# Trials of a minibinder against a nuclease domain

The target is the Phage-Barnase-EndoU-ColicinE5/D-RelE like nuclease 3 domain-containing protein from Campylobacterales, or possibly one domain of it.

Target sequence: MVNVQVNVYYRIGSQLNNGASMEELTKEEICIFVEKSITDRQYNDELLFLLPSKTIQRVKETLYFDLNSYQGVISSHSVRHVKKRHPDDLLYICEILEIIQKFSKVQKSITKDQKTGATLVSLEFYKKYDNETVKLVKLKVHREKRLELKTIFIKD

Starting binder: DRFERVLRRLEAFAPEQVARYKRTGDTRLLRLVMVHIGDLYERYGKKDGEAAAAIEAALRRFEAAVRS

Co-folded model of the target and the binder:
């Protein structure tokens, strides 16, 4: 199936030609991924990115959780989930890198998958906006050193 | 008012995408703005004429910025 095609074109830091591996993912690139995910139903891909060093530092200092070697992940599935469940907040996916660097609060959330009994660990990043609106970004922690967007929305 | 907050966020987002379009010729982020405008109309404008008018005004401002 063509739409199972590779997300490798969005990886930053894995390419060895002409310094292409040097670029951090930009807000613009994330927004383009969001647009494609919601306008092309057959688009089934992941956007992989390097976690900002400030994110790694602050999470380790606050939660004693070492994100070194972790890879950030935004899947087209997660984008569509946000559009379905929190359509008003969809555009804030574009802000994910700013939110996970400049949060006012981060906490660990531990739940159990009712189906399998497996422990599910998530990180919840809170960033304040005008009039005390709080943006919540939940990132699921995977054993494979992946930190994957689960959901994003404004808490009122 | 949730609608008002969401519309304000769209109106803050859209000029950035127009500026990128004018620098690069890339229309993909303009399409994202248009999708979100349509989404606001579906959720708010269909059943509230004041919301519909506000969305239409935002659309007109966005289109004018693109053309300018």
């Amino acid at each position: 199936m063509v739409n199972v095609q590779v997300n490798v074109y969005y990886r930053i830091g894995s390419q060895l030609n002409n310094g292409a591996s040097m670029e951090e993912l930009t807000k613009e690139e994330i927004c383009i991924f969001v647009e494609k995910s919601i306008t092309d139903r057959q688009y089934n891909d992941e956007l992989l990115f390097l976690l900002p060093s400030k994110t790694i530092q602050r999470v380790k200092e606050t939660l004693y959780f070492d994100l070194n070697s972790y890879q950030g992940v935004i899947s087209s599935h997660s984008v569509r989930h946000v559009k379905k469940r929190h359509p008003d907040d969809l555009l804030y996916i574009c802000e994910i890198l700013e939110i996970i660097q400049k949060f006012s609060k981060v906490q660990k959330s531990i739940t159990k998958d009712q189906k399998t009994g497996a422990t599910l660990v998530s990180l919840e990043f809170y960033k304040k906006y005008d009039n005390e609106t709080v943006k919540l970004v939940k990132l699921k922690v995977h054993r494979e050193k992946r930190l994957e967007l689960k959901t994003i929305f404004i808490k009122d | 008012d949730r609608f008002e907050r969401v519309l304000r966020r769209l109106e803050a987002f859209a000029p950035e995408q127009v500026a990128r379009y004018k620098r690069t010729g890339d229309t993909r982020l303009l399409r994202l703005v248009m999708v979100h405008i349509g989404d606001l109309y579906e959720r708010y404008g269909k059943k509230d004429g004041e919301a519909a008018a506000a969305i239409e005004a935002a659309l007109r401002r966005f289109e004018a910025a693109v053309r300018s």

Nothing here is measured in a lab: structures and outcomes alike are computed predictions.

## The binder's second helix

Trial 1 changes the binder's methionine 34 to arginine and leucine 40 to asparagine. Met34 has no stable contact with the target, and Leu40 only grazes the target's Asp88. Do these substitutions improve predicted affinity?

Result: Yes, predicted affinity improves greatly. Arg34 still has no stable partner and Asn40 still grazes Asp88, so the contacts do not explain the gain, and neither substitution can be credited alone. Both are kept, and this design becomes the incumbent, the best so far.

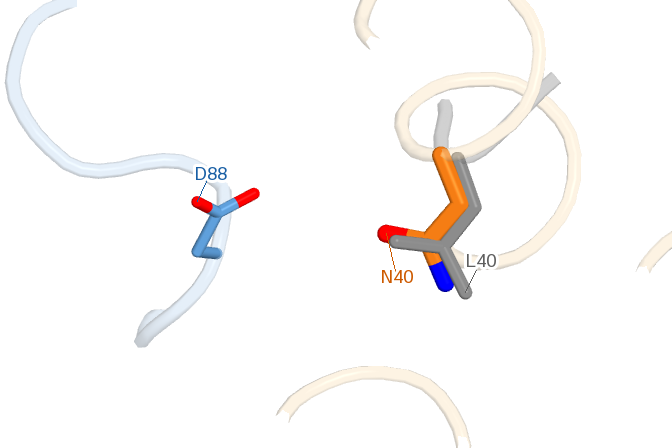
Leucine 40 to asparagine beside the target's Asp88, with the old side chain gray, the new one orange and target residues blue. Here and below, any dashes link polar atoms that lie close in one sampled model; a bond that most other predictions lack is treated as absent in the text.

## The first helix near the target's Lys27, Glu28 and Cys31

Trial 2 changes arginine 20 to lysine. The binder's Arg20 lies against the target's Glu28 and forms a salt bridge with it. Is the lysine version predicted to be a better binder than the incumbent?

Result: No, it is modelled as a much poorer binder. Lys20 keeps both interactions, while the binder's distant Arg43 stops packing against the target's Asp88. These contacts hardly explain so large a loss, but preserving charge is evidently not enough.

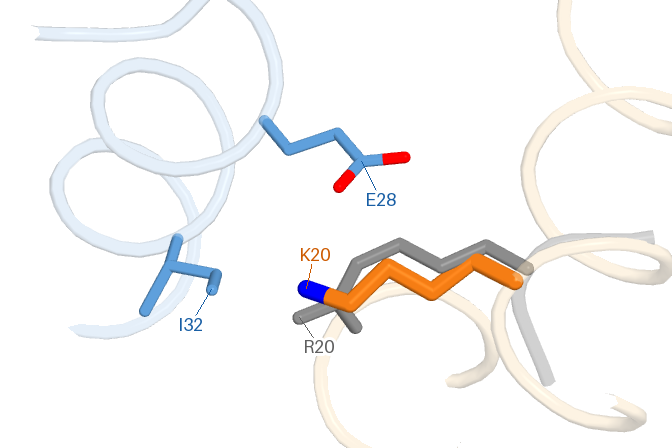
Arginine 20 to lysine, with the target's Glu28 and Ile32.

Trial 3 changes glutamate 16, which forms a salt bridge with the target's Lys27, to serine. Does this leave predicted binding better or worse?

Result: Far worse. The binder cannot be placed reliably on the target, so there are no new contacts to inspect. Serine is short and uncharged, and losing the pairing with Lys27 is a plausible cause.

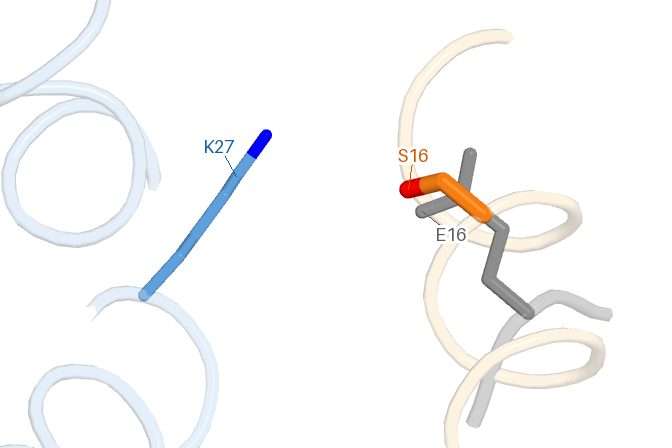
Glutamate 16 to serine, with the target's Lys27.

Trial 4 changes phenylalanine 13 to tyrosine and glutamate 16 to alanine. Phe13 rests on the target's Cys31 and Leu91, while Glu16 pairs with its Lys27. Is this variant expected to bind better or worse than the incumbent?

Result: Worse; predicted binding drops sharply. Tyr13 keeps both contacts, but Ala16 has no lasting partner. As in trial 3, the missing salt bridge may be enough to account for the loss, leaving the effect of tyrosine's hydroxyl unknown.

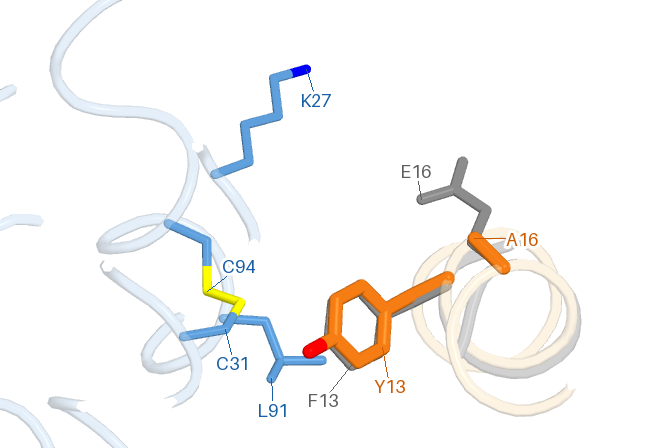
Phenylalanine 13 to tyrosine and glutamate 16 to alanine, with the target's Lys27, Cys31, Leu91 and Cys94.

Trial 5 changes phenylalanine 13 to methionine and arginine 20 to glutamine. The old residues touch the target's Cys31 and Leu91, and its Glu28, respectively. Will predicted binding be worse?

Result: Yes, much worse, and no dependable bound arrangement emerges. A flexible chain replaces a rigid ring and a positive charge disappears, so either substitution could be responsible.

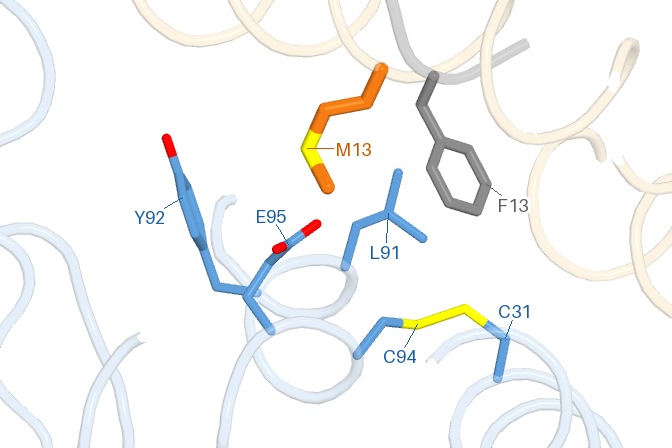
Phenylalanine 13 to methionine, with the target's Cys31, Leu91, Tyr92, Cys94 and Glu95.

Trial 6 changes phenylalanine 13 to leucine and arginine 23 to lysine. Phe13 sits on the target's Cys31 and Leu91, and Arg23, also on the first helix, forms a salt bridge with its Glu28. Does computed affinity improve?

Result: No, computed affinity falls steeply, again without a trustworthy placement. Leucine may be too small to stand in for the ring, although the lysine could share the blame.

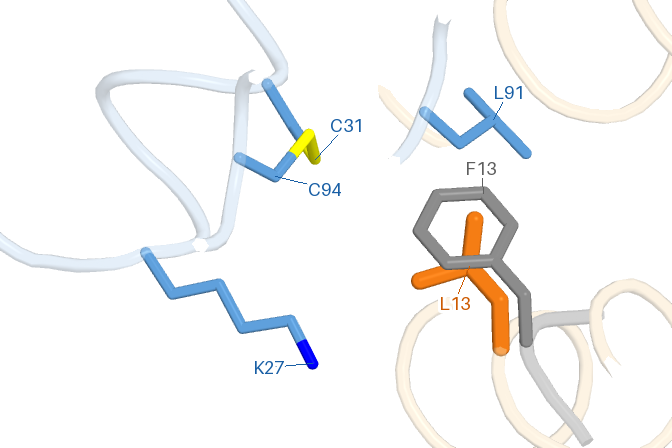
Phenylalanine 13 to leucine, with the target's Lys27, Cys31, Leu91 and Cys94.

Trial 7 changes arginine 20 to tyrosine, replacing a side chain that both packs and pairs its charge with the target's Glu28. Is this version predicted to be the better binder?

Result: Yes, it is the better binder in the model, and becomes the incumbent. Tyr20 lies against Glu28 without a salt bridge. The binder's Phe13 now also reaches the target's Cys94 and its Leu29 reaches Glu28, although its Glu16 comes close to the target's like-charged Glu95. Given lysine's poor showing, position 20 probably values a broad, flat side chain more than a charge.

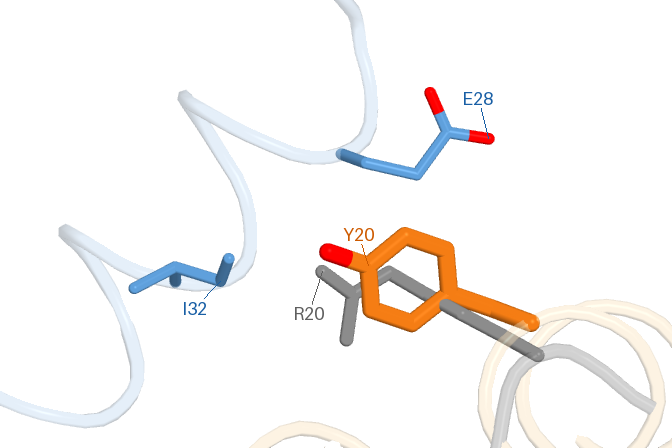
Arginine 20 to tyrosine, with the target's Glu28 and Ile32.

## Around the target's Asp88 loop

Trial 8 changes valine 6 to threonine and alanine 53 to glutamate. Val6, on the first helix, presses against the target's Asp88; Ala53, on the third, makes no consistent contact. Is predicted binding left better or worse?

Result: Worse. Thr6 still touches Asp88 and Glu53 finds no partner. The binder's Glu16 is no longer close to the target's Glu95, which should if anything help, so the contacts leave this loss unexplained.

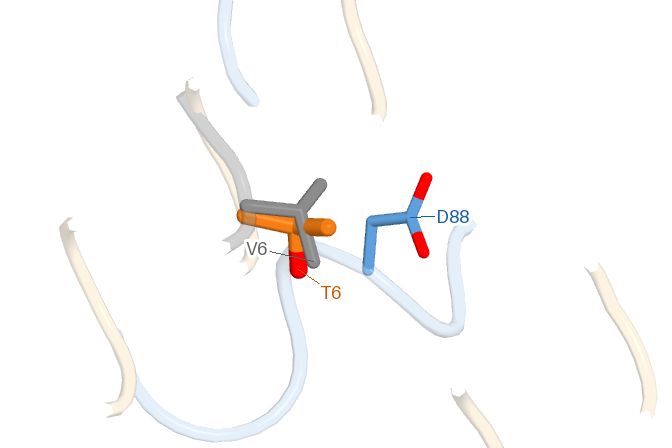
Valine 6 to threonine, with the target's Asp88.

Trial 9 changes arginine 2 to alanine and arginine 9 to glutamine, both on the first helix. Arg2 rests on the target's Asp88 and forms salt bridges with it and Asp89. Arg9 lies against the target's Tyr92 and Glu95, pairing with the latter's charge. Should this variant bind better or worse in the model?

Result: Worse; modelled binding drops a long way. Ala2 merely brushes Asp88, while Gln9 hydrogen-bonds to that residue's backbone and packs against Leu91 and Tyr92. These contacts probably cannot replace the salt bridges to so acidic a surface.

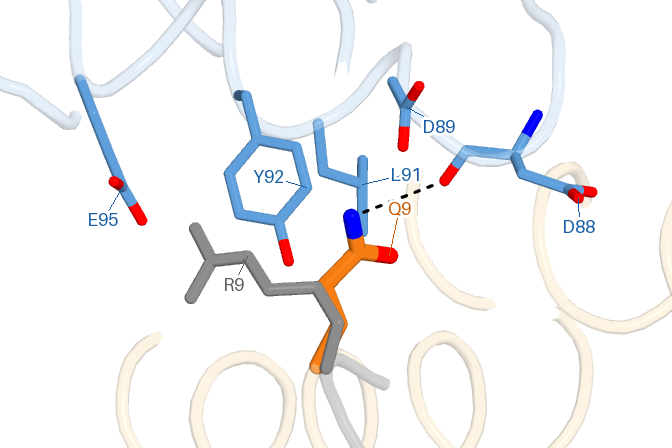
Arginine 9 to glutamine, with the target's Asp88, Asp89, Leu91, Tyr92 and Glu95.

Trial 10 changes arginine 2 to histidine and asparagine 40 to glutamine. Arg2 pairs with the target's Asp88 and Asp89, and Asn40 skims Asp88. Is this variant predicted to bind worse?

Result: No, about equally, so the incumbent stays. His2 hydrogen-bonds to Asp88, and Gln40 lightly touches Pro87 and Asp88. Unless the substitutions offset each other, a hydrogen bond seems sufficient at position 2.

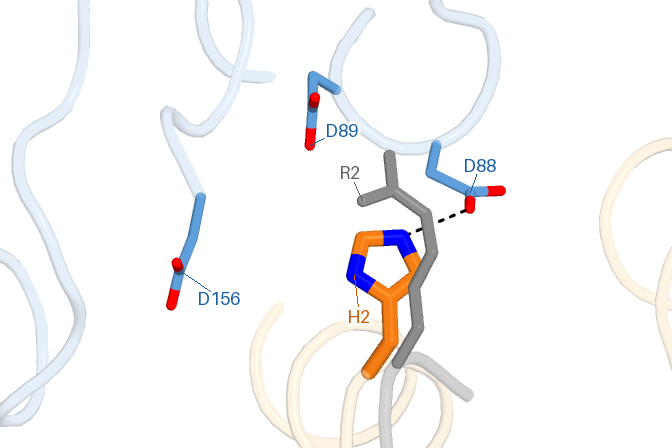
Arginine 2 to histidine, with the target's Asp88, Asp89 and Asp156.

## Along the target's helix from Glu28 to Glu35

Trial 11 changes glutamine 17 to alanine and tyrosine 20 to phenylalanine. Gln17 grazes the target's Cys31, and Tyr20 lies on its Glu28. Does expected affinity improve?

Result: No, expected affinity is steady, and the incumbent remains. Ala17 has no stable contact, Phe20 rests on Glu28 and Ile32, and the binder's Phe13 loses touch with the target's Cys94. This suggests that the ring at position 20 matters more than its hydroxyl.

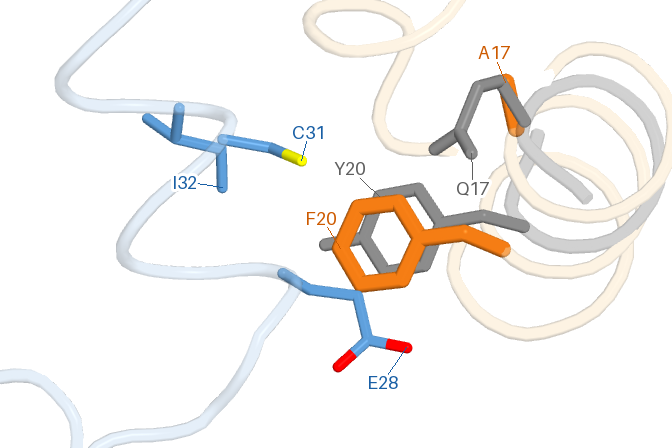
Tyrosine 20 to phenylalanine and glutamine 17 to alanine, with the target's Glu28, Cys31 and Ile32.

Trial 12 changes the second helix's arginine 31, which forms a salt bridge with the target's Glu35, to asparagine. Is this version predicted to be a better binder?

Result: No, the two are on par in the prediction, so Arg31 stays. Asn31 packs against Glu35 and hydrogen-bonds to it, apparently an adequate replacement for the charge pair.

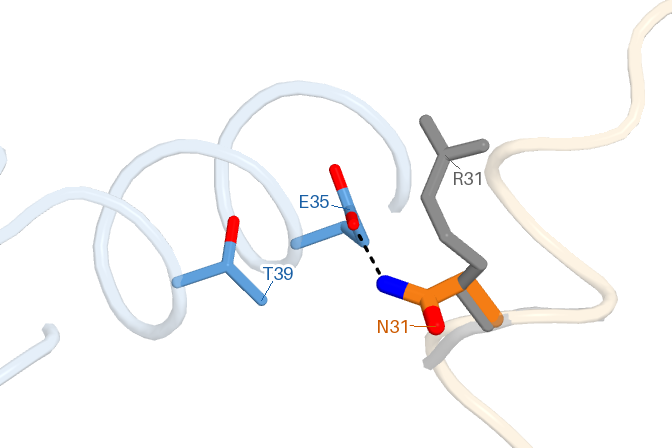
Arginine 31 to asparagine, with the target's Glu35 and Thr39.

## The target's Pro87 to Glu95 and its neighbors

Trial 13 changes arginine 9 to isoleucine. Arg9 lies along the target's Tyr92 and Glu95 and forms a salt bridge with Glu95. Does this leave computed binding better or worse?

Result: Worse. Ile9 packs against Leu91 and Tyr92 but misses Glu95. The binder's Phe13 leaves the target's Cys31 and Cys94 for Tyr92, and Arg5 takes over from Arg2 in pairing with the target's Asp89, also touching Ile154. Together with trial 9, this suggests that reaching Glu95 helps hold the first helix in place.

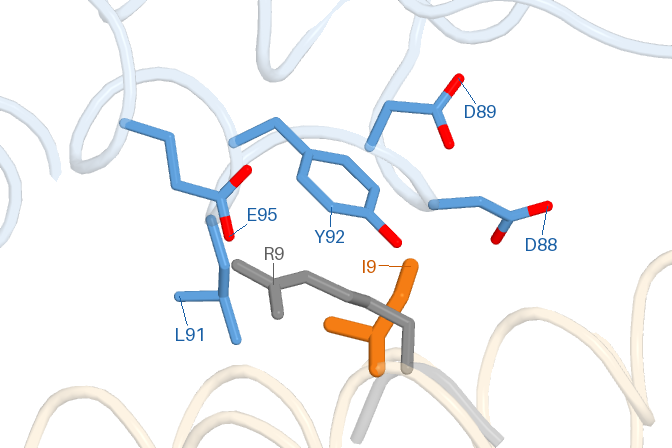
Arginine 9 to isoleucine, with the target's Asp88, Asp89, Leu91, Tyr92 and Glu95.

Trial 14 changes aspartate 1 to asparagine and arginine 43 to glutamine. Asp1, at the binder's tip, has no stable contact. Arg43, on the second helix, lies against the target's Pro87 and Asp88 and forms a salt bridge with Asp88. Is this variant expected to bind better or worse?

Result: Worse; expected binding drops. Asn1 remains without a partner, and Gln43 offers only a hydrogen bond to Asp88. Losing arginine's packing and charge is the likelier cause, though it is not tested alone.

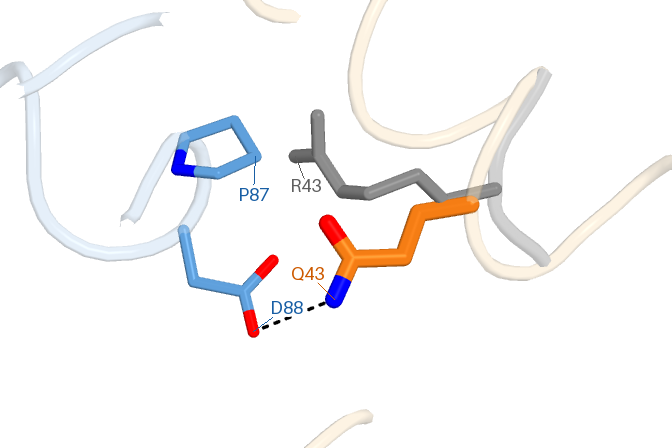
Arginine 43 to glutamine, with the target's Pro87 and Asp88.

Trial 15 changes phenylalanine 13, which nestles against the target's Cys31, Leu91 and Cys94, to glutamine. Will this variant bind worse in the model?

Result: Yes, far worse. Gln13 gives up that packing for a hydrogen bond to the target's Glu95, and the binder's Arg9 gains one to Tyr92. Polar bonds seem a poor exchange for covering this hydrophobic patch.

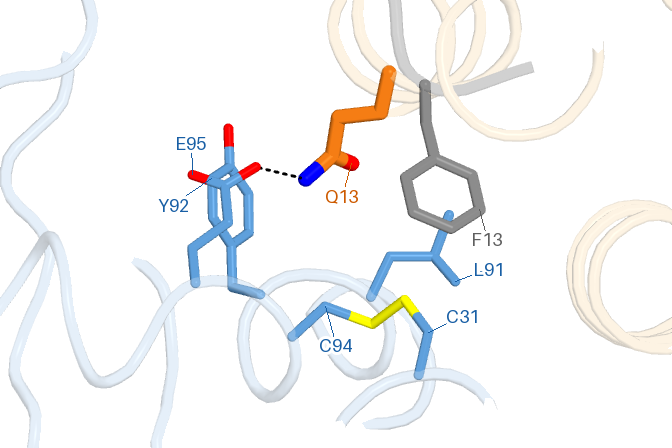
Phenylalanine 13 to glutamine, with the target's Cys31, Leu91, Tyr92, Cys94 and Glu95.

Trial 16 changes the second helix's leucine 32, which touches the target's Cys31, Val34, Glu35 and Leu91, to methionine. Does predicted affinity improve?

Result: No, predicted affinity drops heavily. Met32 loses Leu91 and keeps the other contacts. Leucine's branched shape probably spans the two target helices in a way that unbranched methionine does not.

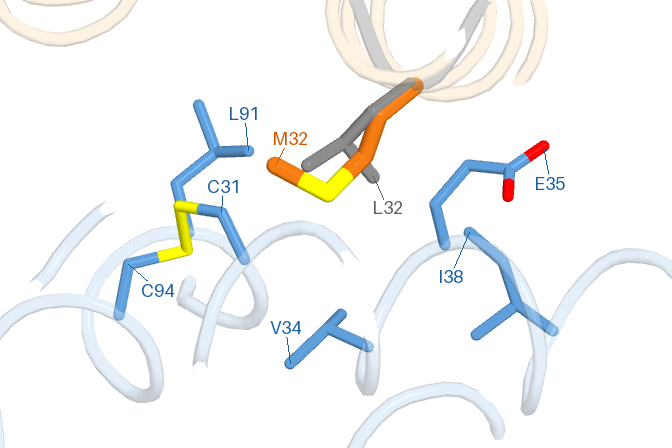
Leucine 32 to methionine, with the target's Cys31, Val34, Glu35, Ile38, Leu91 and Cys94.

## What this target wants

The best design comes from trial 7 and carries methionine 34 to arginine, leucine 40 to asparagine and arginine 20 to tyrosine. It is predicted to bind far better than the starting binder, with a confidently modelled interface.

Final binder: DRFERVLRRLEAFAPEQVAYYKRTGDTRLLRLVRVHIGDNYERYGKKDGEAAAAIEAALRRFEAAVRS

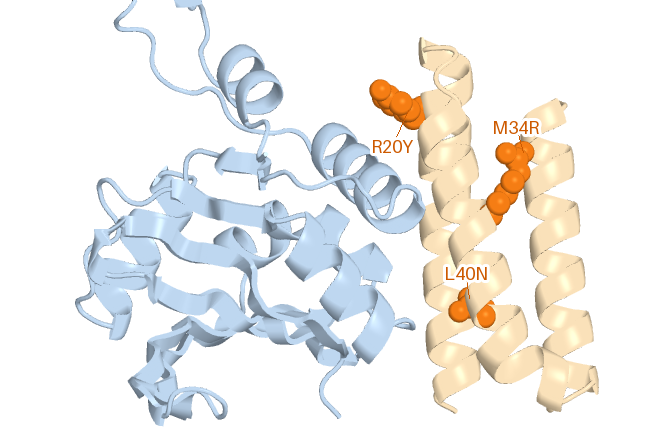
The final complex, with the target pale blue, the binder pale orange and side chains that differ from the start as orange spheres.

The predictions favor a closely fitted hydrophobic center, with the binder's Phe13 and Leu32 covering the target's Cys31 and Leu91. Every variant that alters either position fares much worse, although only glutamine 13 and methionine 32 are tried alone. Against the target's Glu28, they favor an aromatic ring at binder position 20.

Around that center, they favor the binder's Glu16 opposite the target's Lys27, Arg9 reaching Glu95 and probably Arg43 against Pro87 and Asp88. Hydrogen-bonding side chains appear sufficient at binder positions 2 and 31. The pair Arg34 and Asn40 is worth keeping, though its benefit is unexplained.

They argue against removing the charge at binder positions 9 or 16, putting a polar amide on the hydrophobic patch, and assuming that similar side chains, such as lysine for Arg20 or methionine for Leu32, are interchangeable.